User: The target is an anti-sigma factor antagonist from Streptomyces, and the starting design is a 67-residue minibinder.

Target: MSTSRFMIESVGADRVLVLRGELDIEAGPWLACAAEDAVEQGWDRLVLDCRQVSFCDSSGLNTLLRLRAVTSRAGVPLVLADPPRSMRHVLRITETDRVLTLTDTLEEALGRRPEEASDSPEPGA

Starting design: PSERERAKISQRRAFRKLVEAAEKGLMPEEEVKKLAKQEMKNVLAFEEKQGDPKKVVNEFKELIAQI

How does the binder sit?

Model: Every structure and outcome here is a model's prediction, not an experimental measurement. All three binder helices touch the target. On helix 1, Phe15 lies against the target's Leu61, Val90 and Thr94, while Lys8, Arg12 and Arg16 pair with an acidic target patch of Glu22, Asp24 and Glu26. Helix 2 sets Met40 against target Leu61 and Asn62, and offers Lys33 and Lys37 to target Glu95. Helix 3 rests Phe60 and Leu63 along the target helix bearing Leu65 and Ala69.

User: What happens with leucine in place of Glu39 and phenylalanine in place of Glu47?

Model: Predicted affinity is lower, so the start remains the current lead. On helix 2, Glu39 only grazes target Ser58, while Glu47 hydrogen-bonds to target Ser59. Phenylalanine cannot make that bond, which may matter, but the variant has no reliable pose from which to read new contacts.

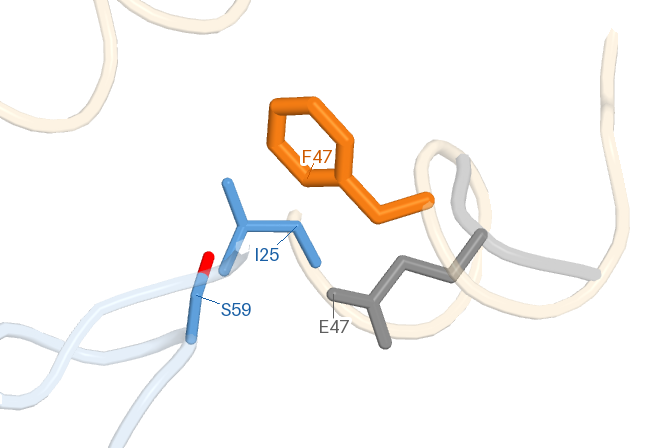
Phenylalanine in place of Glu47 near target Ile25 and Ser59, with the old side chain gray, the new one orange and target residues blue. In every panel, a dashed line is a polar contact in that particular model; the description keeps to bonds found in a majority of the models.

User: And methionine in place of Phe15, with tyrosine in place of Ala22?

Model: This step brings a large predicted gain and becomes the current lead. On helix 1, Met15 keeps the ring's contacts with target Asp57, Ser58 and Val90, trading Leu61 and Thr94 for Phe55. Where Ala22 hardly reaches target His89, Tyr22 lies against His89, Arg92 and Ile93. Binder Glu23 also gains a hydrogen bond to that histidine. A flexible chain at 15 and broader coverage at 22 could both help, but their shares cannot be separated.

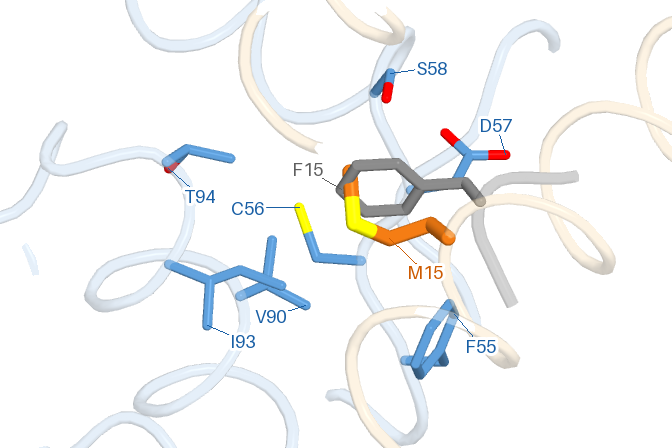
Methionine in place of Phe15, with target Phe55, Asp57, Ser58, Val90 and Thr94.

User: How about alanine in place of Lys8, isoleucine in place of Phe46 and tyrosine in place of Phe60?

Model: The variant scores below the current lead. Ala8 gives up lysine's salt bridge to target Asp24 and its contact with Ile25, and Ile46 loses a faint touch on that same isoleucine. Phe60 has no stable contact in the current lead, whereas Tyr60 meets a different target patch, including Ile8, Trp30 and Cys33, as the pose shifts. Either the lost charge pair or the shift might be costly.

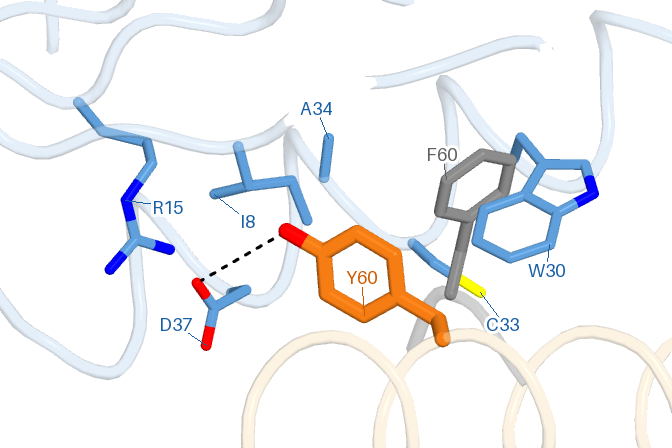
Tyrosine in place of Phe60 near target Ile8, Trp30, Cys33, Ala34 and Asp37, with the old binder laid onto the new pose.

User: What of methionine in place of Arg16, proline in place of Glu23 and alanine in place of Asp52?

Model: Computed binding goes down sharply, and the mutations are dropped. Met16 touches target Phe55 as arginine does, and loop position 52 has no lasting contact either way. Pro23 stays against target His89 but loses the hydrogen bond. Proline also lacks the backbone hydrogen a helix relies on, so strain in helix 1 is plausible, though this step does not isolate it.

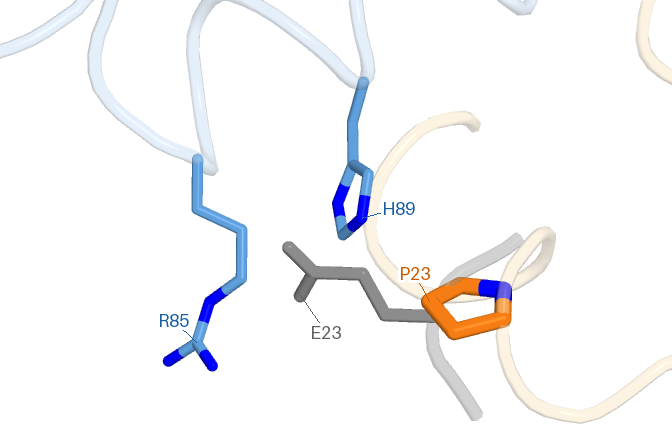
Proline in place of Glu23, beside target Arg85 and His89.

User: What does alanine in place of Val32 do alone?

Model: It is computed to be unfavorable, so valine stays. Both residues touch target Ile93 from helix 2, but alanine offers less nonpolar surface, and neighboring binder Lys33 loses its salt bridge to target Glu95. Valine's bulk probably helps seat this stretch of helix.

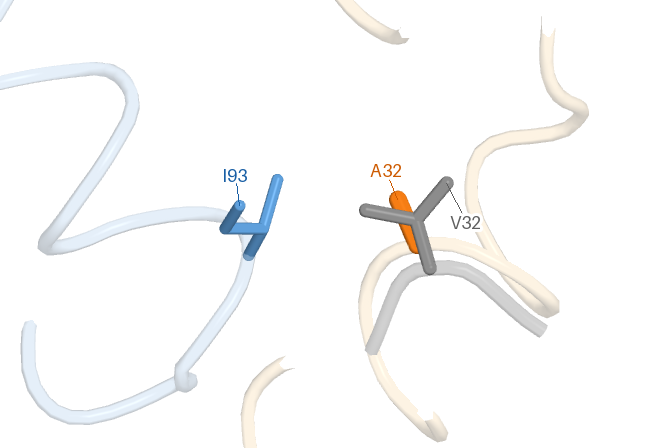
Alanine in place of Val32, next to target Ile93.

User: And isoleucine in place of Met40?

Model: Predicted affinity is about the same, and methionine is kept. Ile40 retains target Leu61 and Thr94, loses Thr96 and adds a backbone hydrogen bond with Asn62, while binder Lys37 picks up target Thr94. These small exchanges may cancel.

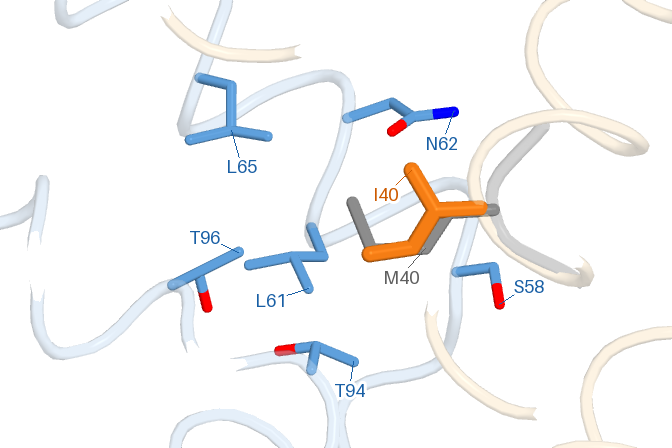
Isoleucine in place of Met40, among target Leu61, Asn62, Thr94 and Thr96.

User: Suppose there is phenylalanine in place of Met15, asparagine in place of Phe60 and glutamate in place of Ile64?

Model: That is a predicted loss, and the current lead stands. Phe15 keeps methionine's partners and adds target Thr94, Asn60 gains a hydrogen bond to target Arg66, and position 64 stays without a firm contact. The added contacts do not explain the loss. The ring may fit less comfortably, or the polar replacements may unsettle helix 3.

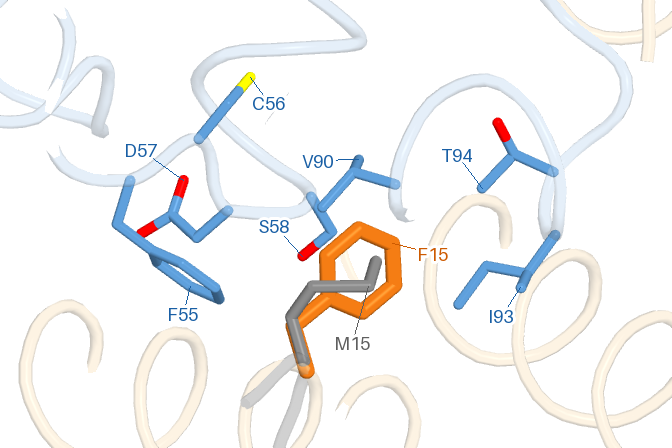
Phenylalanine in place of Met15, with target Phe55, Asp57, Ser58, Val90 and Thr94.

User: What about isoleucine in place of Phe60?

Model: Computed binding goes up, making this the current lead. Where phenylalanine has no settled contact, Ile60 nestles against target Asn62, Leu65 and Arg66. Next door, binder Glu59 gains a salt bridge to target Arg73. A compact, branched hydrophobic side chain seems to let helix 3 sit better along the target helix.

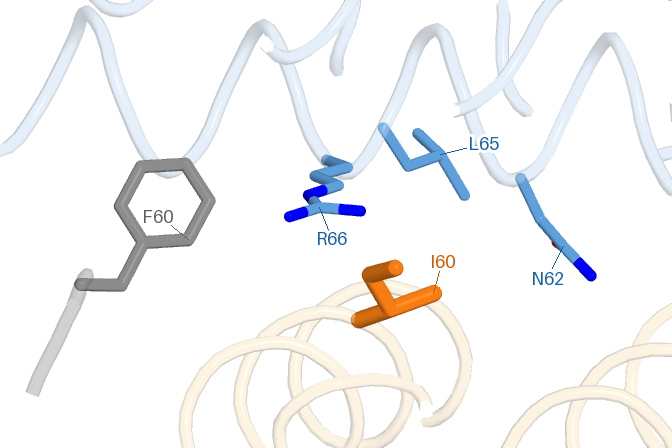
Isoleucine in place of Phe60 near target Asn62, Leu65 and Arg66, with the old binder laid onto the new pose.

User: How does the design fare with isoleucine in place of Val19, tyrosine in place of Lys33 and aspartate in place of Glu59?

Model: Predicted affinity is far lower, so none is kept. In the current lead, Val19 touches target Val90, Lys33 pairs with target Glu95, and Glu59 pairs with target Arg73. The mutations add bulk, remove a positive charge and shorten an acidic side chain, respectively. Any could hurt, and the variant's placement is too uncertain to say which contacts survive.

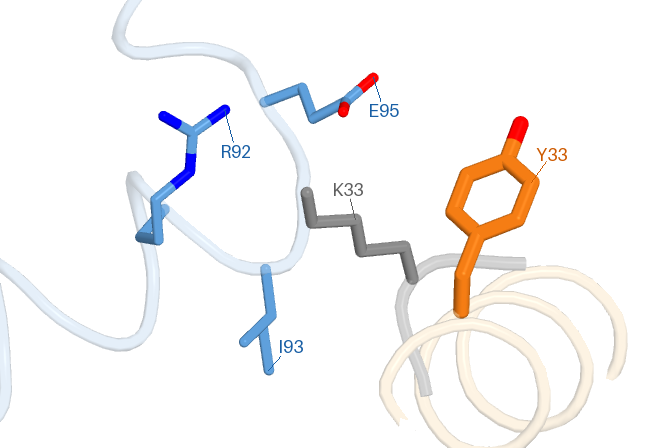
Tyrosine in place of Lys33 near target Arg92, Ile93 and Glu95, with the variant laid onto the earlier design's pose.

User: And lysine in place of Arg12, alanine in place of Val43 and leucine in place of Asp52?

Model: This variant scores above the current lead and replaces it. Lys12 still lies against target Phe55 and pairs with Glu22, though no longer with Asp24. On helix 2, Ala43 keeps target Ser58 and releases Ser59, which now hydrogen-bonds to binder Gln11 instead of Glu47. Leu52 brushes target Arg66, where aspartate has no regular partner. The smaller residue at 43 may make room for Gln11, but the credit belongs to the set.

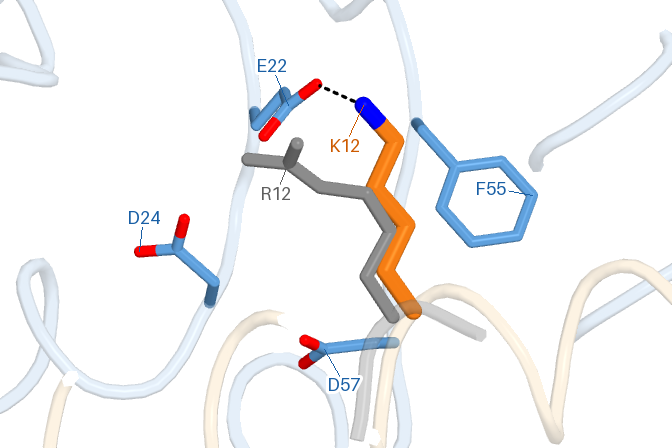
Lysine in place of Arg12, with target Glu22, Asp24, Phe55 and Asp57.

User: What comes of phenylalanine in place of Leu63?

Model: Computed binding holds about level, and leucine stays. From helix 3, both touch target Leu65 and Arg68, and the ring also reaches Ala69 and Val99. Covering more surface brings no evident benefit here.

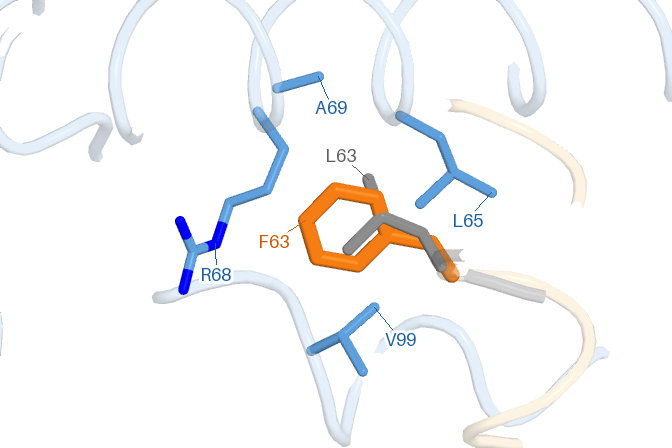
Phenylalanine in place of Leu63, against target Leu65, Arg68, Ala69 and Val99.

User: And valine in place of Ser10?

Model: It scores about even with the current lead and is not adopted. Neither residue engages the target consistently from this helix 1 position, which probably explains the indifference. A backbone hydrogen bond appears between binder Ile67 and target Arg98, without apparent effect.

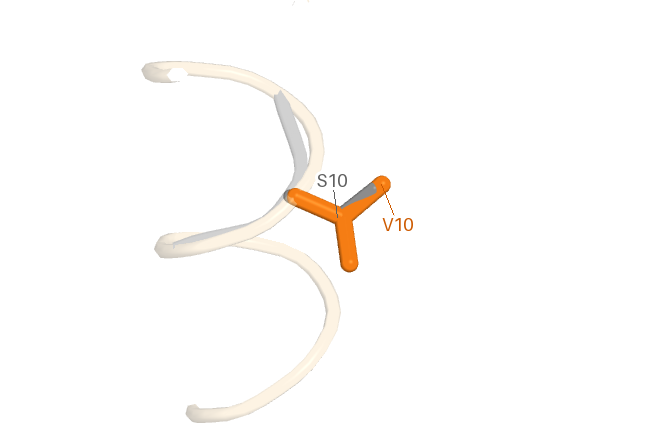
Valine in place of Ser10, with no target residue close enough to draw.

User: What about lysine in place of Gln11, isoleucine in place of Leu18 and leucine in place of Met40?

Model: Together they are computed to be unfavorable and are left behind. Lys11 only skims the target, losing glutamine's packing against target Asp57 and hydrogen bond to Ser59. Position 18 scarcely meets target Ile93 either way. Leu40 keeps target Leu61 and Asn62 and adds Ser58, but loses Leu65, Thr94 and Thr96. The missing hydrogen bond and leucine's shorter reach are both possible causes.

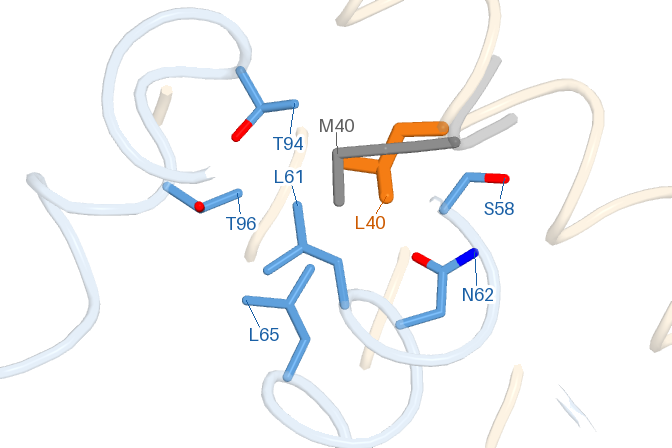
Leucine in place of Met40, among target Ser58, Leu61, Asn62, Leu65, Thr94 and Thr96.

User: How does tyrosine in place of Ile60 compare?

Model: Predicted affinity is lower, so isoleucine remains. Tyr60 touches the same target residues, Asn62, Leu65 and Arg66, and even adds a hydrogen bond to Asn62. However, binder Met40 loses contact with target Leu65, suggesting that the ring disturbs nearby packing.

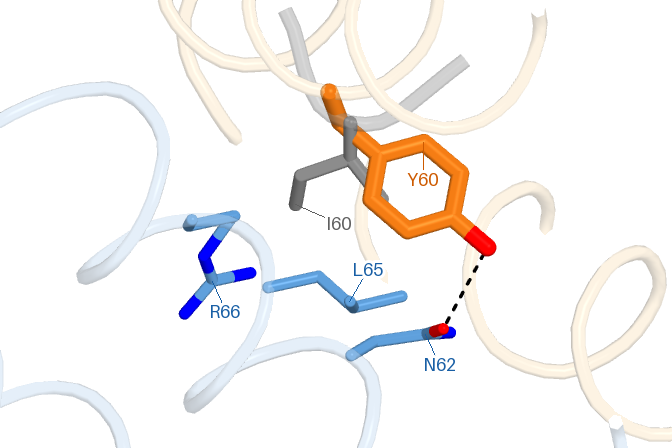
Tyrosine in place of Ile60, beside target Asn62, Leu65 and Arg66.

User: And valine in place of Ile60, with methionine in place of Ile64?

Model: There is no clear predicted change, and the current lead holds. Val60 preserves isoleucine's contacts with target Asn62, Leu65 and Arg66, while either residue at 64 only grazes the first two. This fits a preference for compact hydrophobic side chains at 60.

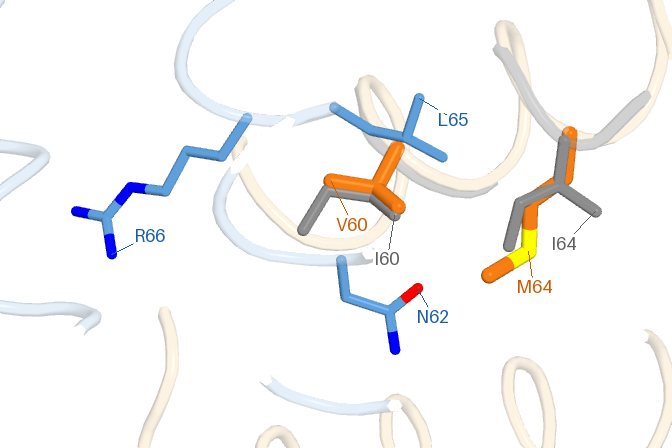
Valine in place of Ile60 and methionine in place of Ile64, near target Asn62, Leu65 and Arg66.

User: What follows from aspartate in place of Glu39 and valine in place of Ile67?

Model: Computed binding barely moves, so neither is carried forward. Asp39 turns a glancing contact with target Ser58 into a hydrogen bond. At the binder's tail, Val67 keeps target Glu95 and Val99 but loses Thr96. The effects may offset each other, or both may be small.

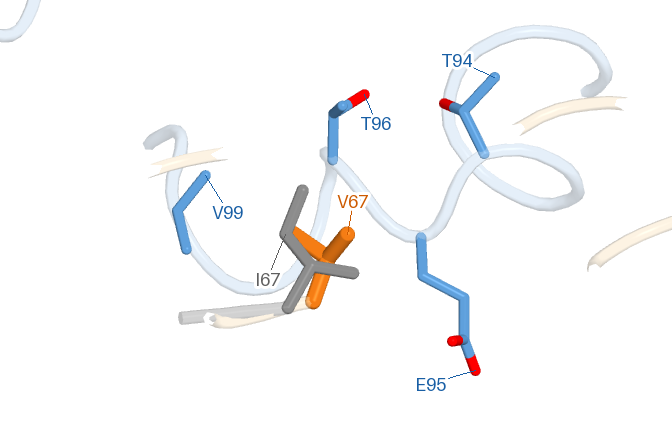
Valine in place of Ile67, with target Thr94, Glu95, Thr96 and Val99.

User: And isoleucine in place of Met15, with glutamine in place of Glu23?

Model: Predicted affinity is essentially unchanged, and the current lead stays. Ile15 meets target Phe55, Asp57, Ser58 and Val90 just as methionine does. Gln23 preserves the hydrogen bond to target His89, suggesting that this contact does not need a charge.

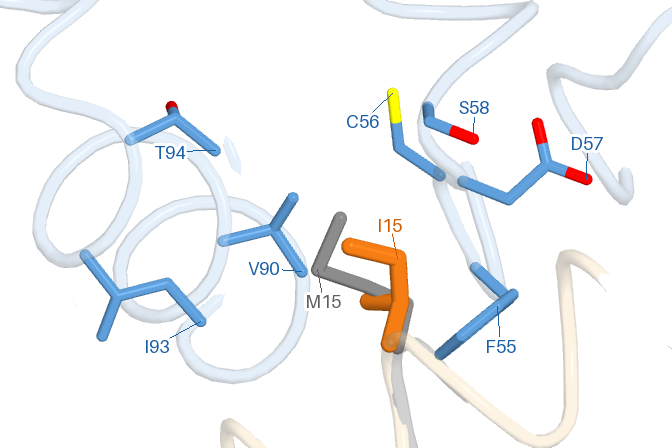
Isoleucine in place of Met15, with target Phe55, Asp57, Ser58 and Val90.

User: Which design comes out best overall?

Model: The one carrying Lys12, Met15, Tyr22, Ala43, Leu52 and Ile60. It scores far above the start, and its interface is predicted with confidence.

Final design: PSERERAKISQKRAMRKLVEAYEKGLMPEEEVKKLAKQEMKNALAFEEKQGLPKKVVNEIKELIAQI

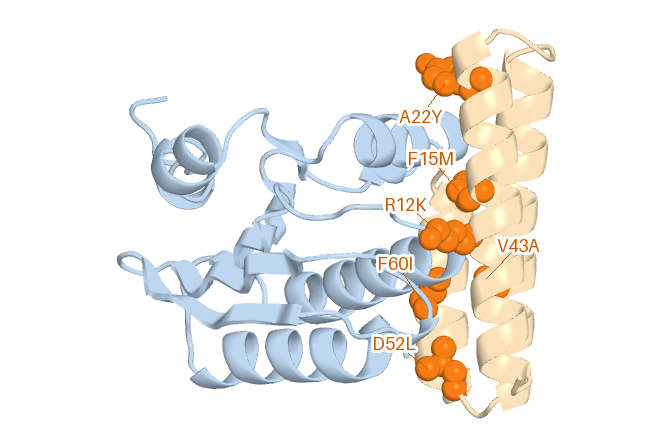
The whole final complex, with the target pale blue, the binder pale orange and side chains that differ from the start as orange spheres.

User: So what does this target want from a binder?

Model: The predictions favor well-fitted nonpolar side chains bordered by polar partners. On helix 1, that means methionine or perhaps isoleucine at 15, against target Phe55 and Val90, together with Tyr22 over target His89 and Ile93. Helix 2 does better with valine than alanine at 32, and accepts methionine or isoleucine at 40, by target Leu61. On helix 3, position 60 favors isoleucine against target Leu65, with valine apparently tolerated.

Around these, the favored design pairs Lys12 with target Glu22, Lys33 and Lys37 with target Glu95, and Glu59 with target Arg73. Binder Gln11 and Glu23 hydrogen-bond to target Ser59 and His89, respectively. The individual value of these polar contacts is less certain, as is that of Ala43 and Leu52, because no step isolates them.

The predictions argue against aromatic rings at 60 and trimming Val32 and, more tentatively, against proline in helix 1 or removing those polar partners. Extra contacts alone, as with Phe63 or Tyr60, do not ensure higher predicted affinity.